A nanobody against a DUF6950 domain-containing protein

A proline set in a helix lay at the centre of the site studied here, on a DUF6950 domain-containing protein from Novosphingobium. Every structure and outcome below was computed, and no affinity was measured.

Target sequence: MPDLGDFLVAASHRKHRYGEWDCCTFPADWCIANGWPDPMAEWRGGYIDASAADDGLLPLFAAGMFGSGIGATKEPVAGDVGVVSVLGQEAGAIFTGKRWALVAPRGLAFASLEPSCVLMAWSVTRG

Starting nanobody: QWQLVESGGGLVQAGGSLRLSCTASGFTLSDYYLGWYRQTAGNEREWVALILEYDKTIYADSVKGRFTISRDNAKNTVYLQMNSLKPEDTAVYYCTAVPSRFRRGRPSTYWGQGTPVTVSS

In silico complex, binder last:
Amino acid sequence: MPDLGDFLVAASHRKHRYGEWDCCTFPADWCIANGWPDPMAEWRGGYIDASAADDGLLPLFAAGMFGSGIGATKEPVAGDVGVVSVLGQEAGAIFTGKRWALVAPRGLAFASLEPSCVLMAWSVTRG
Amino acid sequence: QWQLVESGGGLVQAGGSLRLSCTASGFTLSDYYLGWYRQTAGNEREWVALILEYDKTIYADSVKGRFTISRDNAKNTVYLQMNSLKPEDTAVYYCTAVPSRFRRGRPSTYWGQGTPVTVSS
């Protein structure tokens, strides 16, 4: 079983790059590490700036998650993945059990979010 | 030149129904994920309903059981059937088309201009 702490430590050294490592591919990489098909396979490496993802991230990411067979949950636990709303923007994120880890333009960030800011979540660590 | 054009909005009493339509021109919807968002005055849009691959539909909790998204590819149109409307459903409703595959150049999420819905108490 992959360790979330080790994954996040490695992620803290990475740089944001659209289509390679960003708010969508970061949580997708965690899904892959947990043995799921890549939810971002159709888009990975395919976009070069924020404009494609900034408006309507949820439809794109949800399609990838459901397409990989990862079941939705209303009660995420540590290691689960979601799409969250932060400062009016949608972002893919990994739940740590207390905060949500996400990739912002300046790199890995952590946010404490009210439940209403969690738009959708998926059970990544075991169905 | 592609466009998404919403119609069907208006004023309705609480408990009533409306059916929104959104028709694409200049492209076909078959290669797109489709959705409806809504926006109250001056604030962020919130998602309402989505159609994903194989016509999988998902809904925001606030509308589940009351709203139904569907599409008719022959008419190049996506619909939102809104039943049991509440005053809190008052918003400008936007349809959106999200490319299901990478497209070179300027592949973006496309938005309609919006259709206002007012639900009076």
């Amino acid at each position: 079983m992959p360790d979330l702490g080790d994954f996040l430590v490695a992620a803290s050294h990475r740089k944001h790059r659209y289509g390679e490592w960003d708010c969508c591919t970061f949580p997708a990489d965690w899904c892959i590490a947990n043995g799921w098909p890549d939810p971002m396979a159709e888009w990975r490496g395919g976009y070069i700036d924020a404009s494609a993802a900034d408006d309507g991230l949820l439809p794109l990411f949800a399609a990838g998650m459901f397409g990989s067979g990862i079941g939705a949950t209303k009660e995420p636990v540590a290691g689960d993945v979601g799409v969250v709303s932060v400062l009016g923007q949608e972002a893919g994120a990994i739940f740590t059990g207390k905060r949500w880890a996400l990739v912002a333009p300046r790199g890995l960030a952590f946010a404490s979010l009210e439940p209403s800011c969690v738009l959708m979540a998926w059970s990544v660590t075991r169905g | 030149q592609w466009q998404l054009v919403e119609s069907g909005g208006g004023l309705v009493q609480a408990g009533g129904s409306l059916r929104l339509s959104c028709t694409a021109s200049g492209f076909t919807l078959s290669d797109y994920y489709l959705g409806w968002y809504r926006q109250t005055a001056g604030n962020e849009r919130e998602w309402v309903a989505l159609i994903l691959e194989y016509d999988k539909t998902i809904y925001a909790d606030s509308v589940k059981g009351r709203f139904t998204i569907s599409r008719d590819n022959a008419k190049n149109t996506v619909y939102l059937q809104m039943n049991s409307l509440k005053p809190e459903d008052t918003a400008v409703y936007y349809c959106t088309a999200v490319p299901s595959r990478f497209r070179r150049g300027r592949p973006s999420t496309y938005w309609g201009q919006g259709t206002p819905v007012t639900v009076s108490s």

Numbering runs sequentially along each chain, without an antibody scheme. At the start, binder Tyr33 in CDR1, Leu50 and Leu52 in CDR2, and Val98 in CDR3 gathered around that proline, target Pro59. Binder Lys56 and Ile58 met target Phe66. In the binder's framework, Trp47 covered target Leu58, Leu119 and Met120, and Asp61 formed a salt bridge with target Lys74. Each round mutated the best nanobody so far, called the reference.

Round 1 tried Arg101Lys/Ser108Phe in CDR3. The arginine had grazed target Glu42 and Trp43, and the serine target Ser51. Predicted affinity was essentially unchanged, so the reference stayed. Phe108 reached target Ala52 and Leu60, but binder Thr109 lost its hydrogen bond to the backbone of target Asp55, perhaps cancelling the gain.

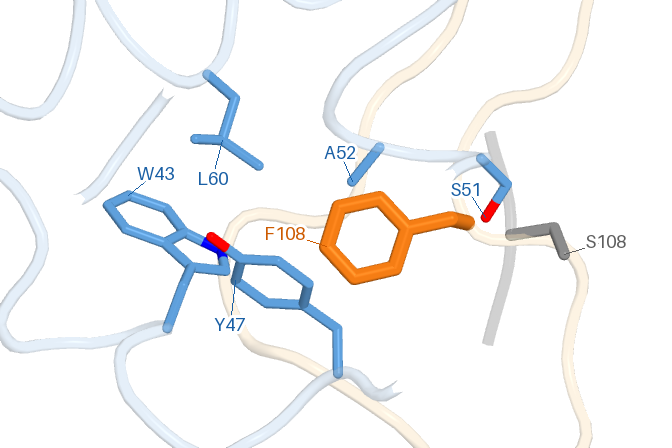
Ser108Phe near target Ser51, Ala52 and Leu60, with the old side chain gray, the new one orange and target residues blue. Each close-up shows one of several predicted models, with close polar atoms joined by dashes; the discussion ignores those that don't recur across predictions.

Round 2 made Ser100Phe/Pro107Met, where the old CDR3 residues had only brushed target Trp43 and Ala52, respectively. The variant was predicted to bind far worse. It gave no reliable pose, so contacts could not explain the loss, although replacing a rigid proline may have unsettled the loop.

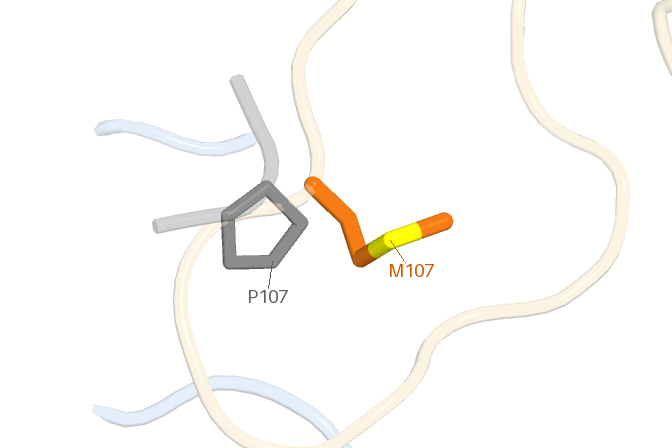
Pro107Met, with no target residue close enough to draw.

Round 3 combined Glu53His/Phe102Tyr/Ser108Phe. Glu53 in CDR2 had no steady partner, Phe102 in CDR3 lay against target Gly46 and Tyr47, and Ser108 skimmed target Ser51. Predicted affinity increased, and this became the reference. His53 met target Gly67, Tyr102 added a backbone-to-backbone hydrogen bond with target Glu42, and Phe108 covered target Ala52 and Leu60. Both CDR3 rings also reached target Trp43, plausibly burying its greasy surface, though no single mutation could be credited.

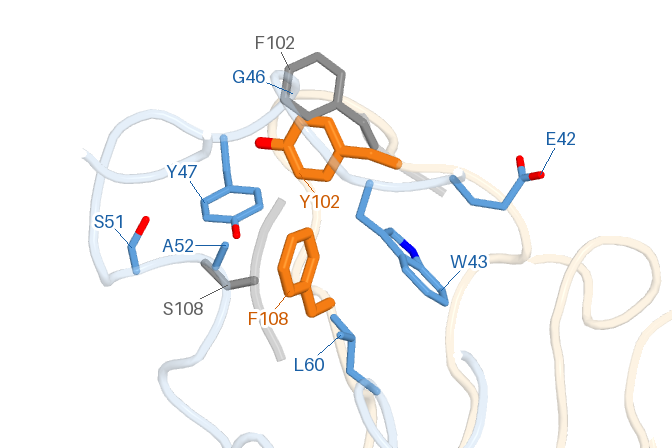
Phe102Tyr/Ser108Phe with target Glu42, Trp43, Tyr47, Ala52 and Leu60.

In round 4, Tyr33Pro/Leu50Ile replaced a tyrosine now resting on target Trp43 and Ala63 and a leucine on target Phe66. The pair underperformed in silico. Pro33 touched target Pro59 and Ala63, and Ile50 target Leu58 and Pro59. Both had lost their aromatic partners, and proline may also have strained CDR1.

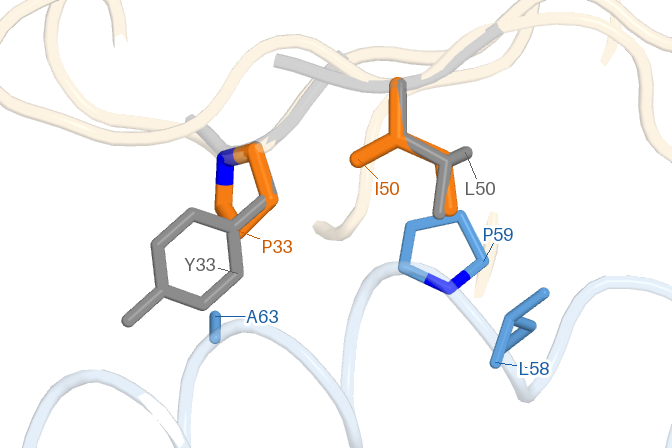
Tyr33Pro/Leu50Ile near target Leu58, Pro59 and Ala63, with the old binder laid onto the new pose.

Round 5, Tyr33Trp/Thr96Leu, changed the same tyrosine and a CDR3 threonine that sat against target Pro59. Predicted affinity decreased sharply, and no dependable complex emerged. Both replacements were bulkier, so crowding against the target's helical surface was a possible cause.

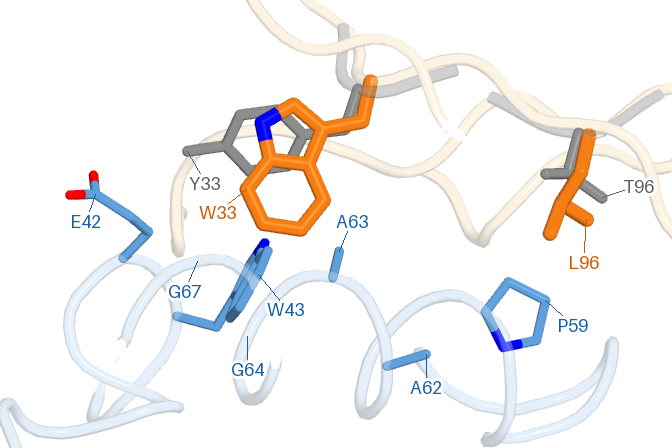
Tyr33Trp/Thr96Leu laid onto the reference pose, near target Trp43, Pro59 and Ala63.

Round 6 introduced Leu50Ile/Phe108Asn. The leucine had contacted target Phe66, and the phenylalanine target Trp43, Ala52 and Leu60. This variant was predicted to bind much worse and could not be placed with confidence. A polar amide probably suited that nonpolar patch poorly, though Ile50 may have contributed.

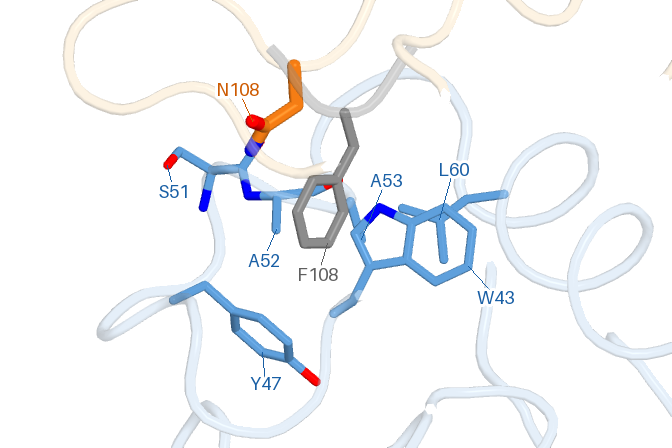
Phe108Asn beside target Trp43, Tyr47, Ala52 and Leu60.

Round 7 tested Leu52Trp/Ile58Asp/Tyr102Met. Leu52 had touched target Ala63 and Phe66, Ile58 target Phe66, and Tyr102 target Glu42, Trp43, Gly46 and Tyr47. The variant roughly tied in silico and was not kept. Trp52 and Asp58 still met target Phe66, while Met102 lost the backbone hydrogen bond and target Tyr47. A new hydrogen bond from binder Tyr33 to target Glu42 may have compensated.

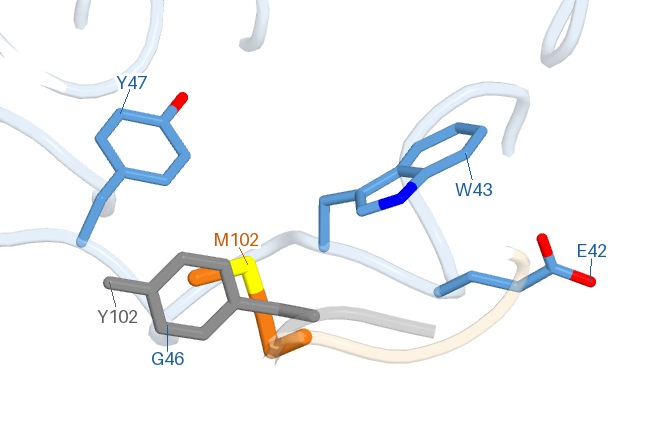
Tyr102Met with target Glu42, Trp43, Gly46 and Tyr47.

Round 8 brought Tyr33Phe/Arg101Tyr/Phe108Asp. Both old rings had leaned on target Trp43, which the arginine only grazed. Predicted affinity decreased steeply, leaving no trustworthy pose. Burying a carboxylate near target Ala52 and Leu60 would likely be costly, but that mutation was not isolated.

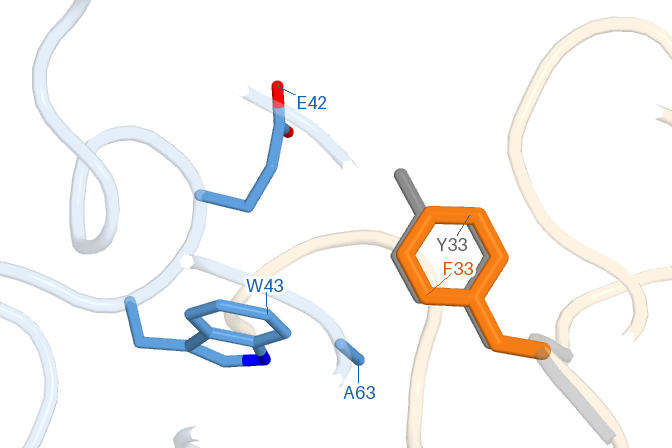
Tyr33Phe laid onto the reference pose, near target Glu42, Trp43 and Ala63.

In round 9, Tyr33Trp/Leu50Arg/Thr109Tyr altered the tyrosine on target Trp43 and Ala63, the leucine on target Phe66, and a CDR3 threonine on target Pro59. It underperformed badly in silico, with no convincing placement. Larger side chains, one of them charged, may have overfilled a largely nonpolar interface.

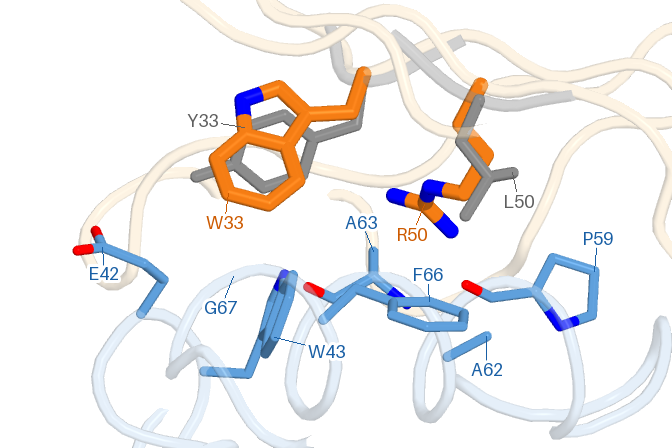
Tyr33Trp/Leu50Arg laid onto the reference pose, near target Trp43, Pro59 and Phe66.

Round 10 made Val98Met/Phe108Tyr/Thr109Ser in CDR3. Val98 had touched target Pro59 and Leu60, Phe108 its nonpolar patch, and Thr109 target Pro59. The variant was predicted to bind far worse. Its pose was too uncertain to explain why, though the longer methionine or the added hydroxyl may have fitted poorly.

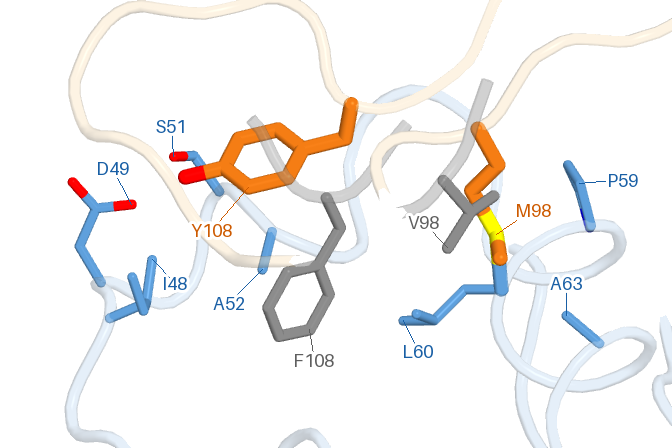
Val98Met/Phe108Tyr near target Ala52, Pro59, Leu60 and Ala63.

Round 11, Leu50Pro/Phe108Thr, replaced the leucine on target Phe66 and the ring on target Trp43, Ala52 and Leu60. A large decrease in predicted affinity followed. Pro50 kept its partner, but Thr108 merely brushed target Asp55. The uncovered patch was a likely cause, possibly alongside backbone strain from proline.

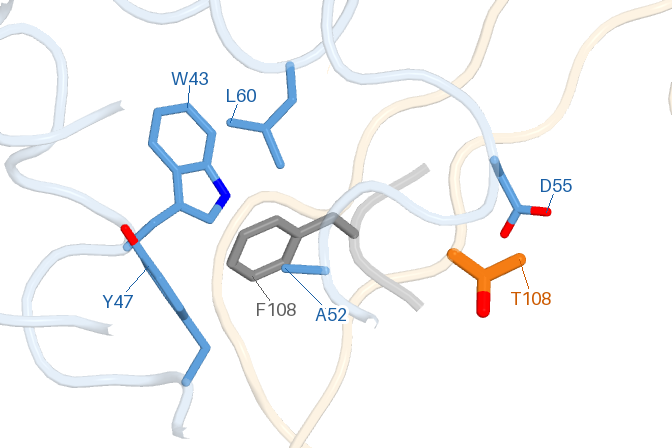
Phe108Thr with target Trp43, Ala52, Asp55 and Leu60.

Round 12 tried Tyr33Thr/Leu50Val, again replacing the tyrosine on target Trp43 and Ala63 and the leucine on target Phe66. It outperformed the reference in silico and took its place. Thr33 kept target Ala63 and Val50 kept target Phe66. Binder Val98 gained target Ala63 as binder Leu52 lost it, and binder Arg101 settled against target Glu42. Compact, branched side chains may have let CDR3 approach more closely.

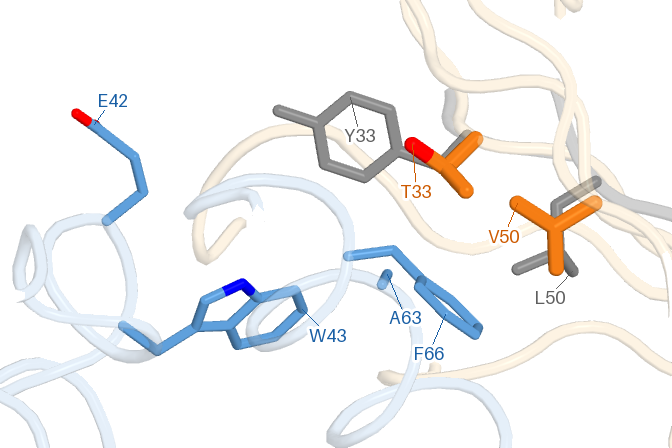
Tyr33Thr/Leu50Val with target Glu42, Trp43, Ala63 and Phe66.

Round 13 applied Arg101Lys/Arg106Glu in CDR3. Arg101 had rested on target Glu42, while Arg106 had no lasting contact. The variant was predicted to bind better and became the reference. Lys101 kept the same partner and Glu106 still had none, but the pose shifted. Binder Thr33 moved from target Ala63 to Pro59, and framework Tyr37 left target Leu58 for Gly56 and a hydrogen bond with target Glu90. The mutated residues' own contacts did not explain the gain, suggesting an indirect effect of charge or loop shape.

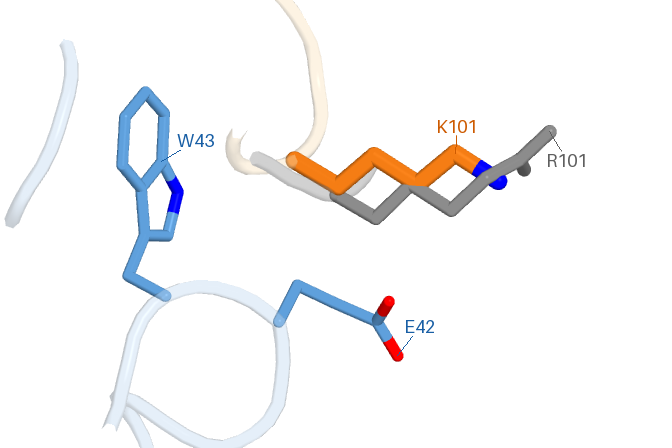
Arg101Lys beside target Glu42 and Trp43.

Round 14 tested Leu52Phe/Phe108Ile. In this reference, Leu52 covered target Ala62, Ala63 and Phe66, and Phe108 target Trp43, Tyr47 and Ala52. Predicted affinity decreased greatly. Phe52 traded target Ala62 for Gly67, Ile108 left the aromatics for target Leu57 and Leu60, and binder Tyr37 lost its hydrogen bond as the pose moved. That rearrangement probably mattered more than bulk alone, since tryptophan at 52 had been tolerated in round 7.

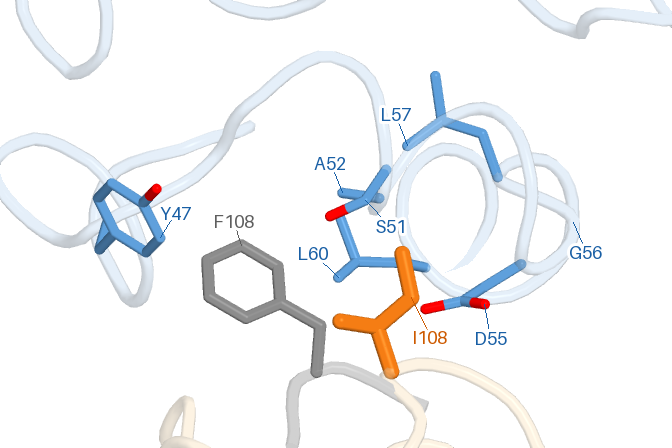
Phe108Ile near target Tyr47, Ala52, Leu57 and Leu60.

Round 15 made Tyr54Phe/Phe108Ile. Tyr54 in CDR2 had lain on target Phe66 and Gly67 and hydrogen-bonded to the backbone of target Ala63 and Gly67, while Phe108 sat as before. Predicted affinity held about level, and the reference stayed. Phe54 kept the packing without the hydrogen bonds, and Ile108 retained target Trp43 and Ala52. Isoleucine could evidently serve here, which cast suspicion on Phe52 in round 14.

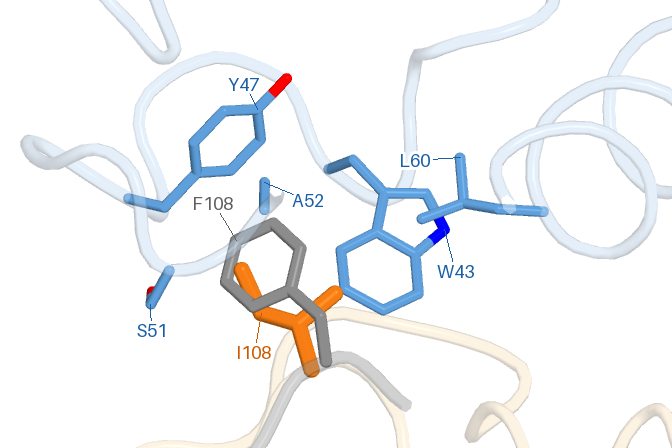
Phe108Ile near target Trp43, Tyr47 and Ala52.

In round 16, His53Met/Phe108Leu replaced a histidine that skimmed target Ala63 and the ring on target Trp43, Tyr47 and Ala52. The variant heavily underperformed in silico and had no reliable pose. Either mutation could have been responsible; if it was leucine, shape mattered at 108 as well as hydrophobicity.

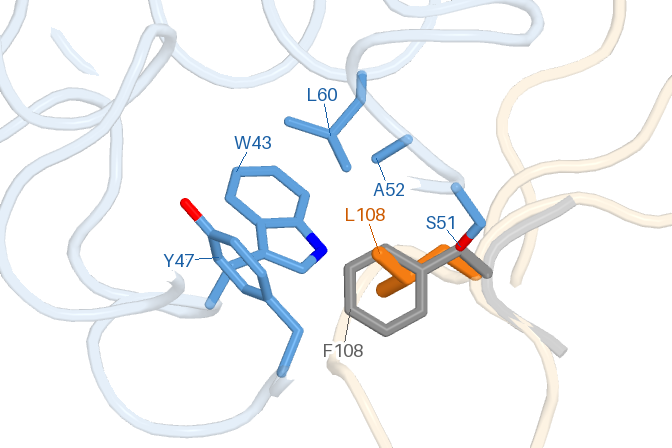
Phe108Leu with target Trp43, Tyr47, Ala52 and Leu60.

Round 17 introduced Pro99Trp/Lys101Tyr in CDR3, where the proline had met target Trp43 and the lysine target Glu42. It was predicted to bind much worse, and its placement was uncertain. The loop may have lost both a stiffening residue and a favorable charge beside the glutamate.

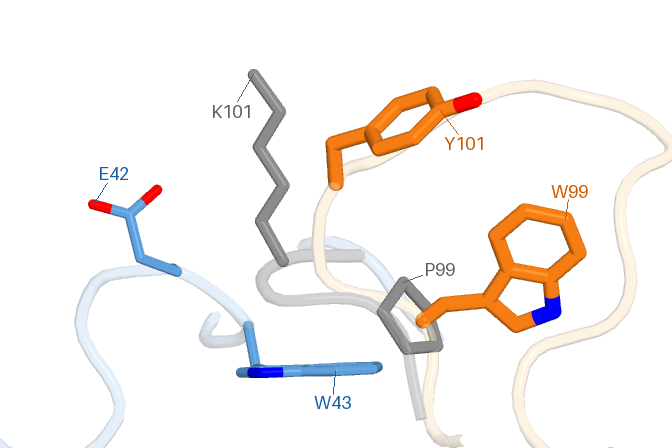
Pro99Trp/Lys101Tyr laid onto the reference pose, beside target Glu42 and Trp43.

Round 18 tried Val50Leu/Leu52Ile. The valine had touched target Pro59, and the leucine target Ala62, Ala63 and Phe66. Predicted affinity decreased sharply. Leu50 added target Leu58, Ile52 lost target Ala62, and binder Tyr54 lost its hydrogen bonds and its packing against target Gly67. Since round 15 had tolerated losing those bonds, a poorer seating of CDR2 was the likelier cause.

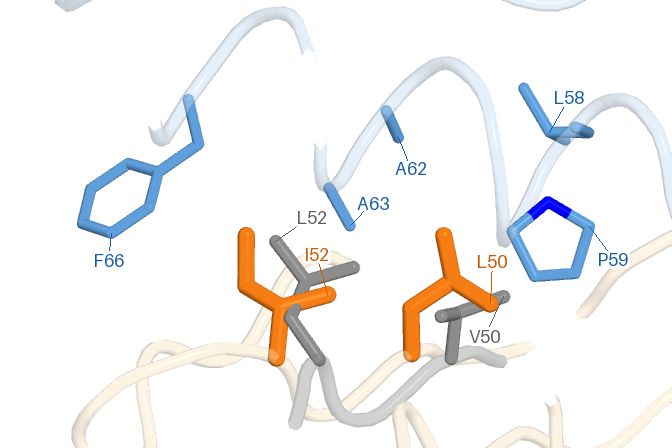
Val50Leu/Leu52Ile with target Leu58, Pro59, Ala62, Ala63 and Phe66.

The best design was the round 13 reference, which carried Tyr33Thr/Leu50Val/Glu53His/Arg101Lys/Phe102Tyr/Arg106Glu/Ser108Phe. It was predicted to bind far better than the start, with a confidently modelled interface.

Final nanobody: QWQLVESGGGLVQAGGSLRLSCTASGFTLSDYTLGWYRQTAGNEREWVAVILHYDKTIYADSVKGRFTISRDNAKNTVYLQMNSLKPEDTAVYYCTAVPSKYRRGEPFTYWGQGTPVTVSS

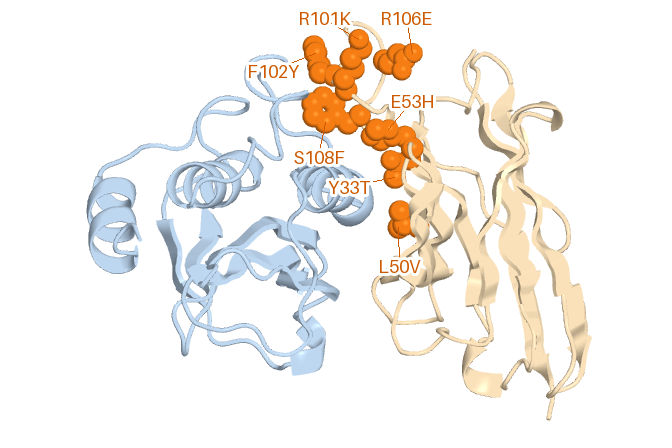
The final complex, with the target pale blue, the binder pale orange and side chains that differ from the start as orange spheres.

The predictions favored a binder that wrapped target Trp43 in nonpolar CDR3 side chains: Val98, Pro99, Tyr102 and Phe108. Tyr102 also hydrogen-bonded to the backbone of target Glu42 and Gly46, and Lys101 lay against that glutamate. Against target Pro59 they favored the compact pair Thr33 and Val50, and around target Phe66, binder Leu52 with an aromatic ring at 54. The framework completed the interface, with Trp47 on a hydrophobic patch, Tyr37 bonded to target Glu90 and Asp61 paired with target Lys74, though none of these was varied.

The predictions disfavored combinations that put polar or charged residues at binder position 108, tryptophan at 33, proline at 33 or 50, or extra bulk at 96 and 98 to 100. Even conservative swaps at 50 and 52 could be costly. Because every round changed several residues, these preferences applied most securely to the combinations tested.